The binder covered a largely helical surface of a phage tail protein from Lactobacillaceae, together with adjoining strand and loop residues, in a region where acidic and hydrophobic side chains lie close together. It was an antibody Fv, numbered here sequentially along each chain. All structures and binding outcomes were predicted computationally, not measured.

Target sequence: MTVKKATDKFEFGGLQLDLKLTGSSVLNIEKRLGKSMMSLFMSADGGMKLPPLNEMLIVLQGANQTHGITDDKIIKAFDKYYEAGNVPMDLFSVLTDLFQESGFFGKTDSASKTTTESEPTLDSEPANTDSKL

Starting design: VH: QVQLVQSGAEVKKPGSSVKVSCKASGGTLIRTAFSWVRQAPGQGLEYLGYIYFAVGYTNYNEKFKGRVTITADKSTSTAYMELSSLRSEDTAVYYCARVDYRYLRPYYSSYVWGQGTMVTVSS VL: DVVMTQSPLSLPVTLGQPASISCRSSQSLPSVRPPKGLNWFQQRPGQSPRRLIYKVSNRASGVPDRFSGSGSGTDFTLKISRVEAEDVGVYYCMQDYYYPYTFGQGTKLEIK

Structure prediction before any mutation:
């Protein structure tokens, strides 16, 4: 049975990203991070923290469903994102919104989510080889 | 429902400091930035800086560098703005604004202002 | 800093007539669609500001559809199709593209 996916469109430094956290994207992201995605946002004292930029970019790249978006493209796009007045904390807000909409933090605010018929994308091709993040 | 309540009016002497509080109720604070904006009598709005509440990340308007400090107390859901070395031209209403950026759902973004805190600096 | 320049600074309008407020930025504001952008705020007499328009042309929740925003690049406009008595106040454009965020000088709308 194919379930149509819902992606969240996000313009990032000139790139048009289609963001969705699928089971395969989470597994690939966590493999690249070497730790759980939950630990990105948790400090040692149990509070929230701003993850290192490279880790946030790994999550962003891994959550993107658009083919051909390499680590190098993500890095260059961040420069344009920053020049437009955005800061790493703005990317943190995008990622936490994505996690919430995907149900990763548990129950999401139903008023904030649009039900769609989108098919899950099981693209197993994360950033290959020469990771620059 | 989302609400912001600021601390009461203050009268200060030049050279002293003021610390204004802004207590939030309702909603989540994970993505929330608290912005601080002031308005001198008969004048327009001037941006001071912000704090992303959950992580404590701050950014200040360079005009106020060294005089403004913005902090957060997670246990009380309260943001603070402290302005030091007060001058008569710092007389203004100081507003906090609770900003929830919904980057992926912009319609659900919010920008909610507190009631304002009058700070008067006079000898 | 990006300077935001409003015109007119004072806008007397007859009830029921349209009103238009211009805002110009000293730098081009990107046309991309982030949650941040060119905003319009309304401050009624004795009240805190409230957001009317975000991202150039999007009405905030609860804002009547007689308010509309438009523009791109350096030139932006707020329009009120039919001014009502409750519309009296000061209107500010504000950009949150480039830090520090900056406001226009304000446009005082009055009923004549």
């Amino acid at each position: 049975m194919t379930v149509k996916k819902a992606t969240d469109k996000f313009e990032f430094g000139g790139l048009q990203l289609d963001l969705k956290l699928t089971g395969s994207s989470v597994l690939n992201i966590e493999k690249r991070l070497g730790k759980s995605m939950m630990s990105l946002f948790m400090s040692a004292d149990g509070g929230m923290k701003l993850p290192p930029l490279n880790e946030m970019l790994i999550v962003l790249q891994g959550a993107n469903q658009t083919h051909g978006i390499t680590d190098d493209k993500i890095i260059k796009a961040f420069d344009k994102y920053y020049e437009a007045g955005n800061v790493p904390m703005d990317l943190f807000s995008v990622l936490t919104d994505l996690f919430q909409e995907s149900g990763f933090f548990g129950k999401t605010d139903s008023a904030s989510k649009t039900t769609t018929e989108s098919e899950p994308t099981l693209d197993s091709e994360p950033a290959n080889t020469d990771s620059k993040l | 429902q989302v609400q912001l309540v600021q601390s009461g009016a203050e009268v200060k002497k030049p050279g002293s400091s003021v610390k204004v509080s802004c207590k939030a109720s309702g909603g989540t604070l994970i993505r929330t930035a608290f912005s601080w904006v002031r308005q001198a009598p008969g004048q327009g709005l001037e941006y001071l800086g912000y704090i992303y509440f959950a992580v404590g990340y701050t950014n200040y308007n360079e005009k106020f560098k060294g005089r403004v400090t913005i902090t957060a107390d997670k246990s009380t859901s309260t943001a603070y703005m402290e302005l030091s070395s007060l001058r008569s031209e710092d007389t203004a209403v100081y507003y906090c604004a609770r900003v929830d950026y919904r980057y992926l759902r912009p319609y659900y973004s919010s920008y909610v202002w507190g009631q304002g805190t009058m700070v008067t600096v006079s000898s | 800093d990006v300077v935001m320049t409003q015109s007119p600074l004072s806008l007397p309008v007859t009830l029921g007539q349209p009103a238009s407020i211009s805002c110009r930025s000293s730098q081009s504001l990107p046309s991309v669609r982030p949650p941040k952008g060119l905003n319009w705020f309304q401050q009624r007499p004795g009240q805190s500001p409230r957001r009317l328009i975000y991202k150039v042309s999007n009405r905030a929740s609860g804002v009547p559809d007689r308010f509309s925003g438009s523009g791109s690049g350096t030139d932006f406009t707020l329009k009120i199709s039919r001014v009502e008595a409750e519309d009296v106040g000061v209107y500010y454009c504000m950009q949150d593209y480039y830090y520090p965020y900056t406001f226009g000088q304000g446009t005082k709308l009055e009923i004549k």

In round 1, the replacement was Y to F at heavy position 57, in CDR-H2, where the tyrosine rested against target V87 and M89. Introduced into the starting design, it produced essentially no change in predicted binding and was not kept. The pose shifted, but phenylalanine reached the same two residues, suggesting that the hydroxyl contributed little.

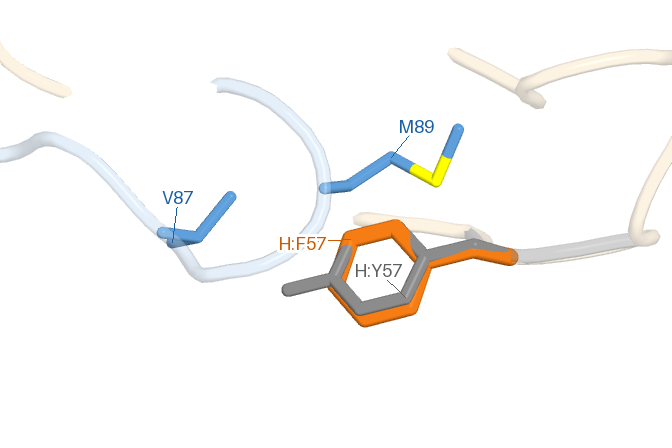
Y to F at heavy position 57 beside target V87 and M89, with the earlier binder superposed on the new pose, the old side chain gray, the new one orange and target residues blue. Each close-up shows one of several predicted models, with close polar atoms joined by dashes; a bond that most other predictions lack is treated as absent in the text.

Round 2 tested K to N at light position 36, in CDR-L1, where the lysine formed a salt bridge with target D90. The variant's modelled interaction lost strength against the starting design, so lysine stayed. The complex could not be placed reliably. A shorter, neutral amide cannot form the ion pair, which may account for the loss.

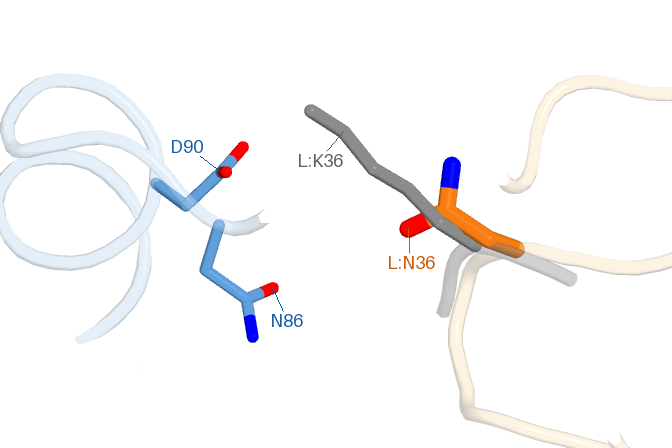
K to N at light position 36, with target N86 and D90.

Round 3 changed Y to P at heavy position 103, in CDR-H3. The tyrosine lay against target D90, S93 and V94, and hydrogen-bonded to D90 and, through its backbone, to D97. Predicted affinity rose sharply, and this variant became the best design so far. Proline sat against target S93, V94 and D97. Heavy I30 gained contact with target F105, and heavy R31 with target T96, including a hydrogen bond to its backbone, while heavy Y52 lost a hydrogen bond to target D90. The compact, rigid ring may have steadied the loop and let neighboring CDR-H1 settle onto the helix.

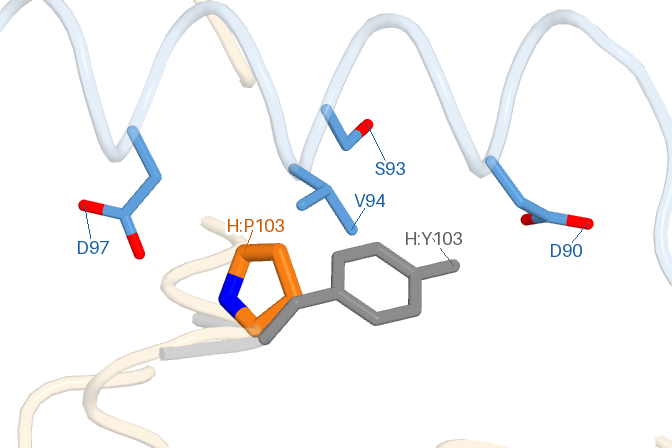
Y to P at heavy position 103, with target D90, S93, V94 and D97.

Round 4 changed A to F at heavy position 54, a CDR-H2 residue touching target M48. Introduced into the best design so far, the replacement produced a loss in predicted binding and was dropped. Phenylalanine still met only M48, and a salt bridge between heavy R31 and target D97 disappeared. The extra bulk probably disturbed the fit without finding another partner.

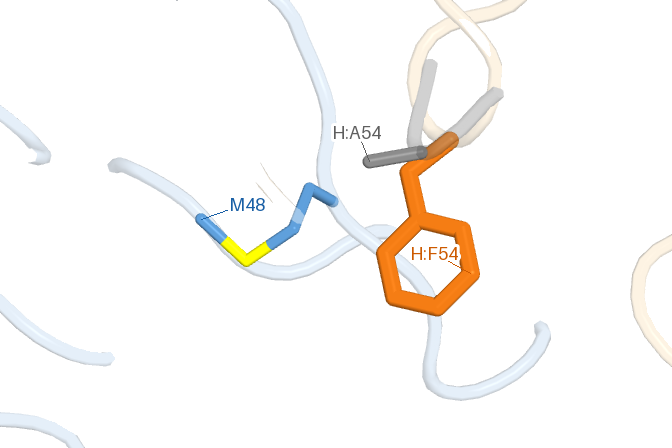
A to F at heavy position 54, with target M48.

In round 5, the replacement was R to G at light position 33, in CDR-L1. The arginine leaned on target A84 and hydrogen-bonded to its backbone. The computed interaction kept about the strength of the best design so far, which remained unchanged. Glycine had no consistent target contact. In a shifted pose, light Y97 met target A84, while the heavy R31 salt bridge to target D97 and the heavy Y52 hydrogen bond to target S93 were lost. The contact made by light R33 thus appeared dispensable or replaceable.

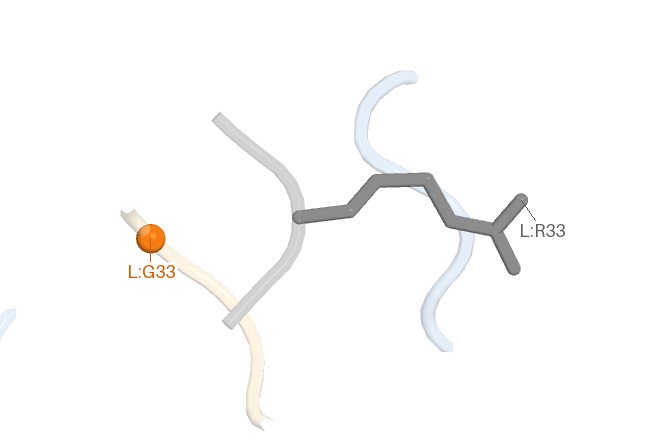
R to G at light position 33, with the earlier binder superposed on the new pose and no target residue near enough to draw.

Round 6 tested R to S at heavy position 105, in CDR-H3, where the arginine formed salt bridges with target D8 and E101 and lay against the latter. Predicted affinity fell steeply, and arginine was retained. The binder adopted a different pose, with serine only grazing target D97 and E101. Serine lacks both the reach and the charge to link the acidic residues, a link that probably helped orient the binder.

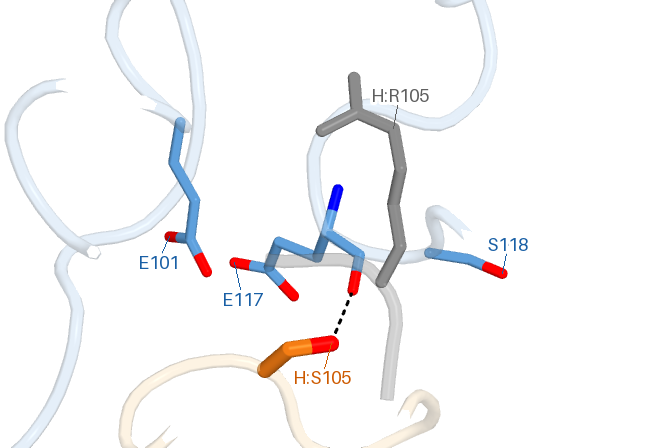
R to S at heavy position 105, with target E101, E117 and S118 and the earlier binder superposed on the new pose.

Round 7 changed R to N at heavy position 105, again replacing the partner of target D8 and E101. In the best design so far, this produced a loss in computed binding and was not adopted. Asparagine hydrogen-bonded to E101, but the pose shifted and heavy R31 lost its packing against target S93 and its salt bridge with D97. A neutral hydrogen bond seemed only a partial substitute for a positive charge.

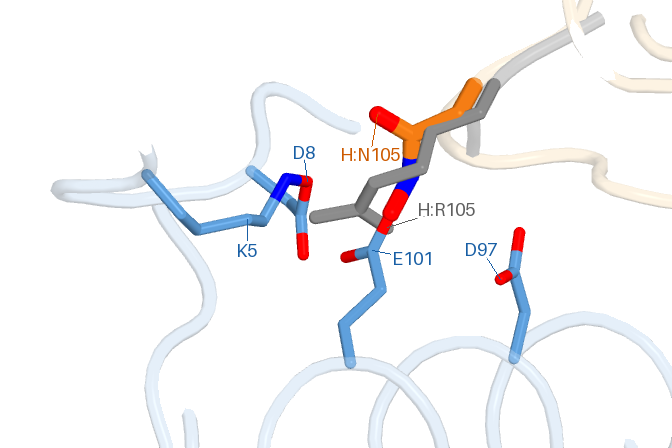
R to N at heavy position 105, with target K5, D8, D97 and E101.

Round 8 changed L to G at heavy position 104, in CDR-H3. The leucine nestled among target D8, F10, V94, D97 and L98, with a backbone hydrogen bond to D97. The variant's predicted interaction was far weaker than that of the best design so far, and leucine stayed. No dependable binding arrangement emerged. Removing the side chain presumably left a hydrophobic patch uncovered and made the loop more flexible.

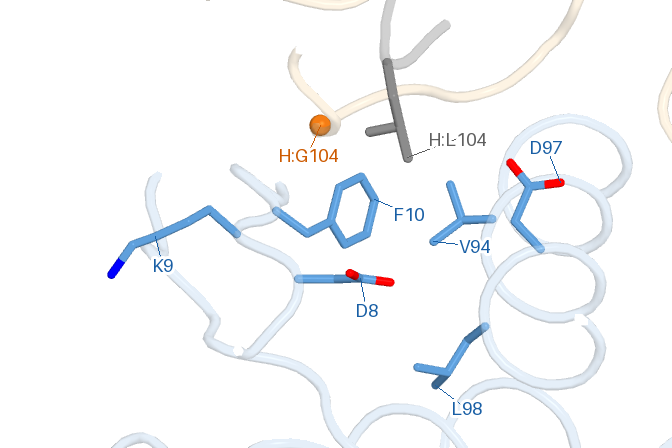
L to G at heavy position 104, with target D8, K9, F10, V94, D97 and L98.

In round 9, the replacement was R to N at heavy position 31, in CDR-H1. The arginine ran along target S93, T96 and D97, forming a salt bridge with D97 and hydrogen bonds to Q100 and the T96 backbone. Predicted affinity went up, and the variant became the best design so far. Asparagine lay against target S93 and hydrogen-bonded to its backbone and side chain, as well as to T96. Heavy I30 gained contact with target M48, and heavy R105 gained a salt bridge with target D97. The short amide probably matched the helix's hydroxyl groups well, while D97 found another positive partner.

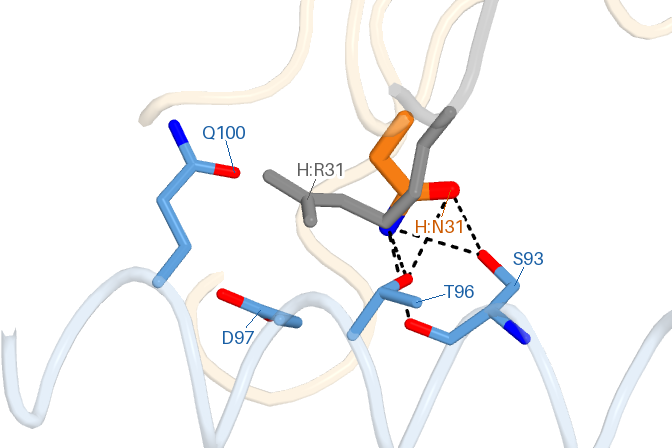
R to N at heavy position 31, with target S93, T96, D97 and Q100.

Round 10 tested Y to D at heavy position 57, whose ring now rested on target M89. Introduced into the best design so far, it reduced predicted binding and was set aside. Aspartate made only marginal contact with M89. Together with the tolerance of phenylalanine, this suggested that the methionine was better served by a broad nonpolar surface than by a small charged group.

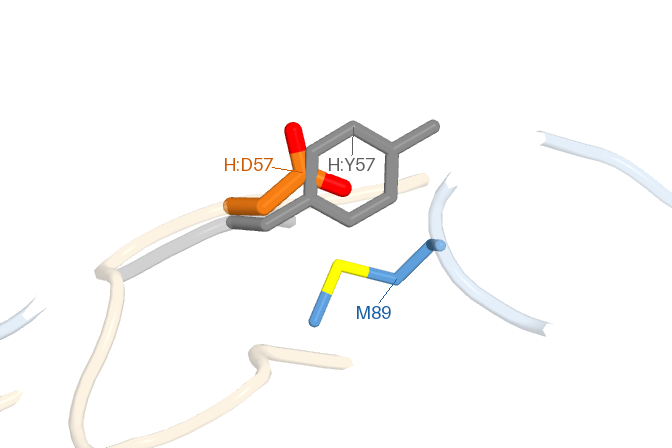
Y to D at heavy position 57, with target M89.

Round 11 changed T to S at heavy position 28, a CDR-H1 residue that just brushed target Q100 and T108. The modelled interaction roughly matched that of the best design so far, and the replacement was not carried forward. Serine remained in faint contact with Q100, and heavy Y52 lost contact with target F92. At this edge of the interface, the threonine methyl group apparently mattered little.

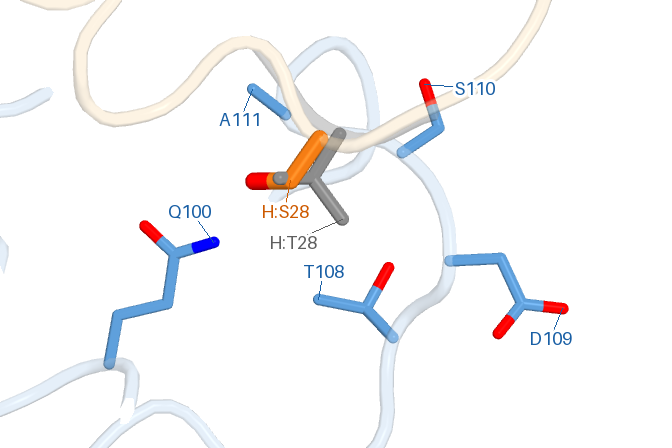
T to S at heavy position 28, with target Q100, T108, D109, S110 and A111.

Round 12 changed L to E at heavy position 104. The leucine now touched target L19 as well as D8, F10, V94, D97 and L98, and kept its backbone hydrogen bond to D97. Computed affinity dropped sharply, and leucine was retained. The variant's placement was too uncertain to assign contacts. Glutamate would bring a negative charge among hydrophobic and acidic residues, so this result, like that for glycine, pointed to a need for nonpolar bulk.

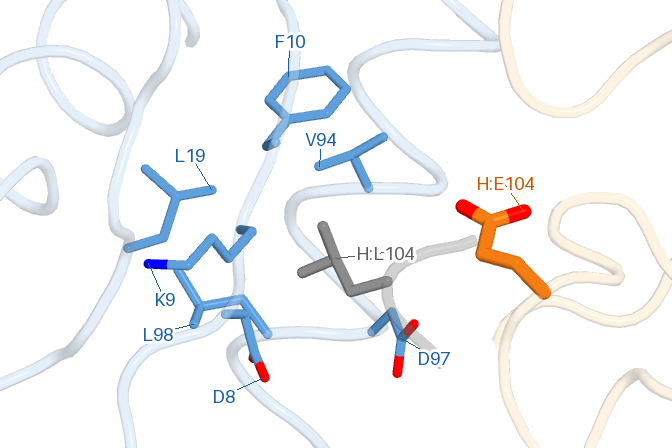
L to E at heavy position 104, with the variant superposed on the earlier design's pose beside target D8, K9, F10, L19, V94, D97 and L98.

In round 13, the replacement was N to D at heavy position 31, where the asparagine hydrogen-bonded to target S93 and T96. Introduced into the best design so far, it produced a large loss in predicted binding and was rejected. Aspartate hydrogen-bonded to target T96 and Q100 in a shifted pose. Heavy R105 gained a backbone hydrogen bond to target D97 but lost its salt bridge with D8. Heavy R102 lost its salt bridge with target E101, and heavy L104 its contact with target D8. Because aspartate and asparagine are similar in size, the likely causes were repulsion near target D97 and loss of the amide's hydrogen-bond donor. Arginine, too, could donate hydrogen bonds and carried no negative charge.

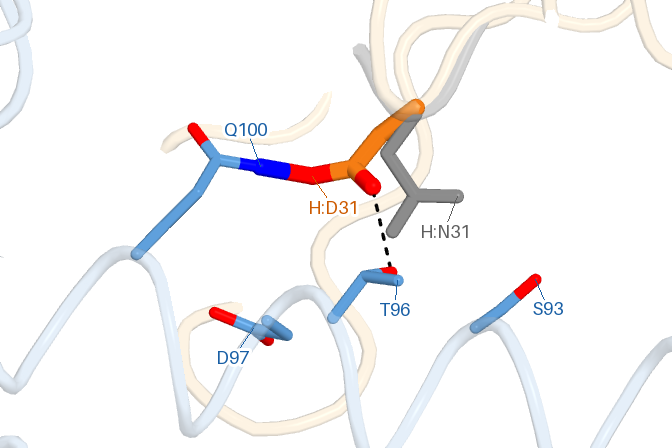
N to D at heavy position 31, with target S93, T96, D97 and Q100.

Round 14 repeated A to F at heavy position 54, now alongside heavy N31, with the alanine still touching target M48. The variant's predicted interaction lost strength against the best design so far, and alanine stayed. Phenylalanine lay against M48 and the two backbones formed a hydrogen bond, but the pose shifted, separating heavy Y52 from target F92 and heavy V55 from target K49. In both backgrounds, the large ring seemed to cost contacts elsewhere.

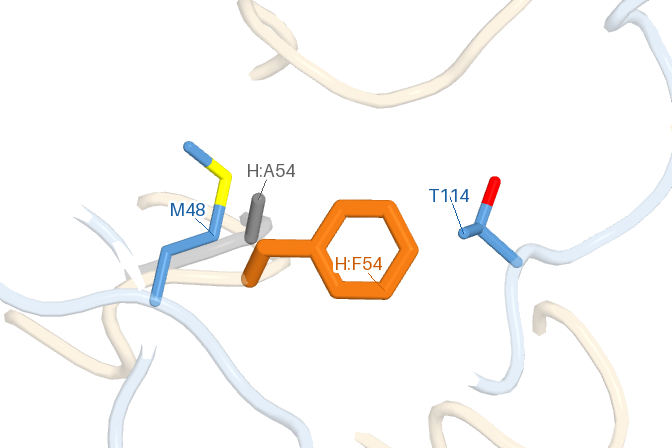
A to F at heavy position 54, with target M48 and T114.

The best design overall came from round 9 and combined Y to P at heavy position 103 with R to N at heavy position 31. Its interface was modelled with confidence, and its predicted binding was far better than that of the starting design.

Final design: VH: QVQLVQSGAEVKKPGSSVKVSCKASGGTLINTAFSWVRQAPGQGLEYLGYIYFAVGYTNYNEKFKGRVTITADKSTSTAYMELSSLRSEDTAVYYCARVDYRPLRPYYSSYVWGQGTMVTVSS VL: DVVMTQSPLSLPVTLGQPASISCRSSQSLPSVRPPKGLNWFQQRPGQSPRRLIYKVSNRASGVPDRFSGSGSGTDFTLKISRVEAEDVGVYYCMQDYYYPYTFGQGTKLEIK

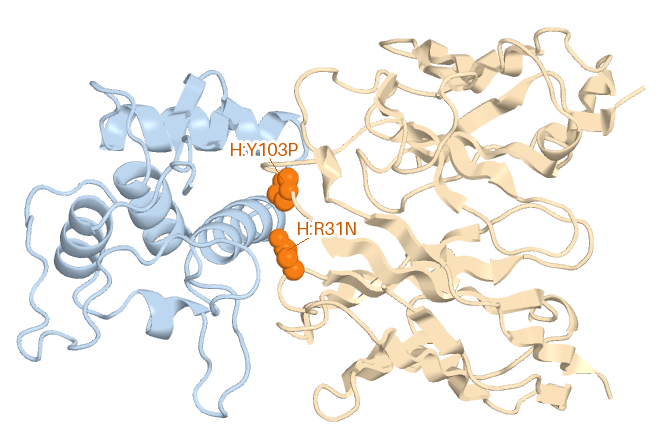
The whole final complex, with the target pale blue, the binder pale orange and the side chains that differ from the start as orange spheres.

The predictions favored an interface centered on heavy CDR-H3: compact proline at 103 against the helix, hydrophobic leucine at 104 against target F10, L19, V94 and L98, and arginine at 105 facing target D8, D97 and E101. Heavy R102 also paired with that acidic patch, although it was never varied. Around this core, they favored a neutral amide at heavy 31 for target S93 and T96, a small residue at heavy 54 beside target M48, an aromatic ring at heavy 57 over target M89, and lysine at light 36 opposite target D90. Heavy 28 and light 33 tolerated the smaller residues tested. The changes to avoid, by these predictions, were acidic side chains at heavy 31, 57 or 104, a bulky ring at heavy 54, removal of the heavy 104 side chain, and loss of positive charge at heavy 105 or light 36.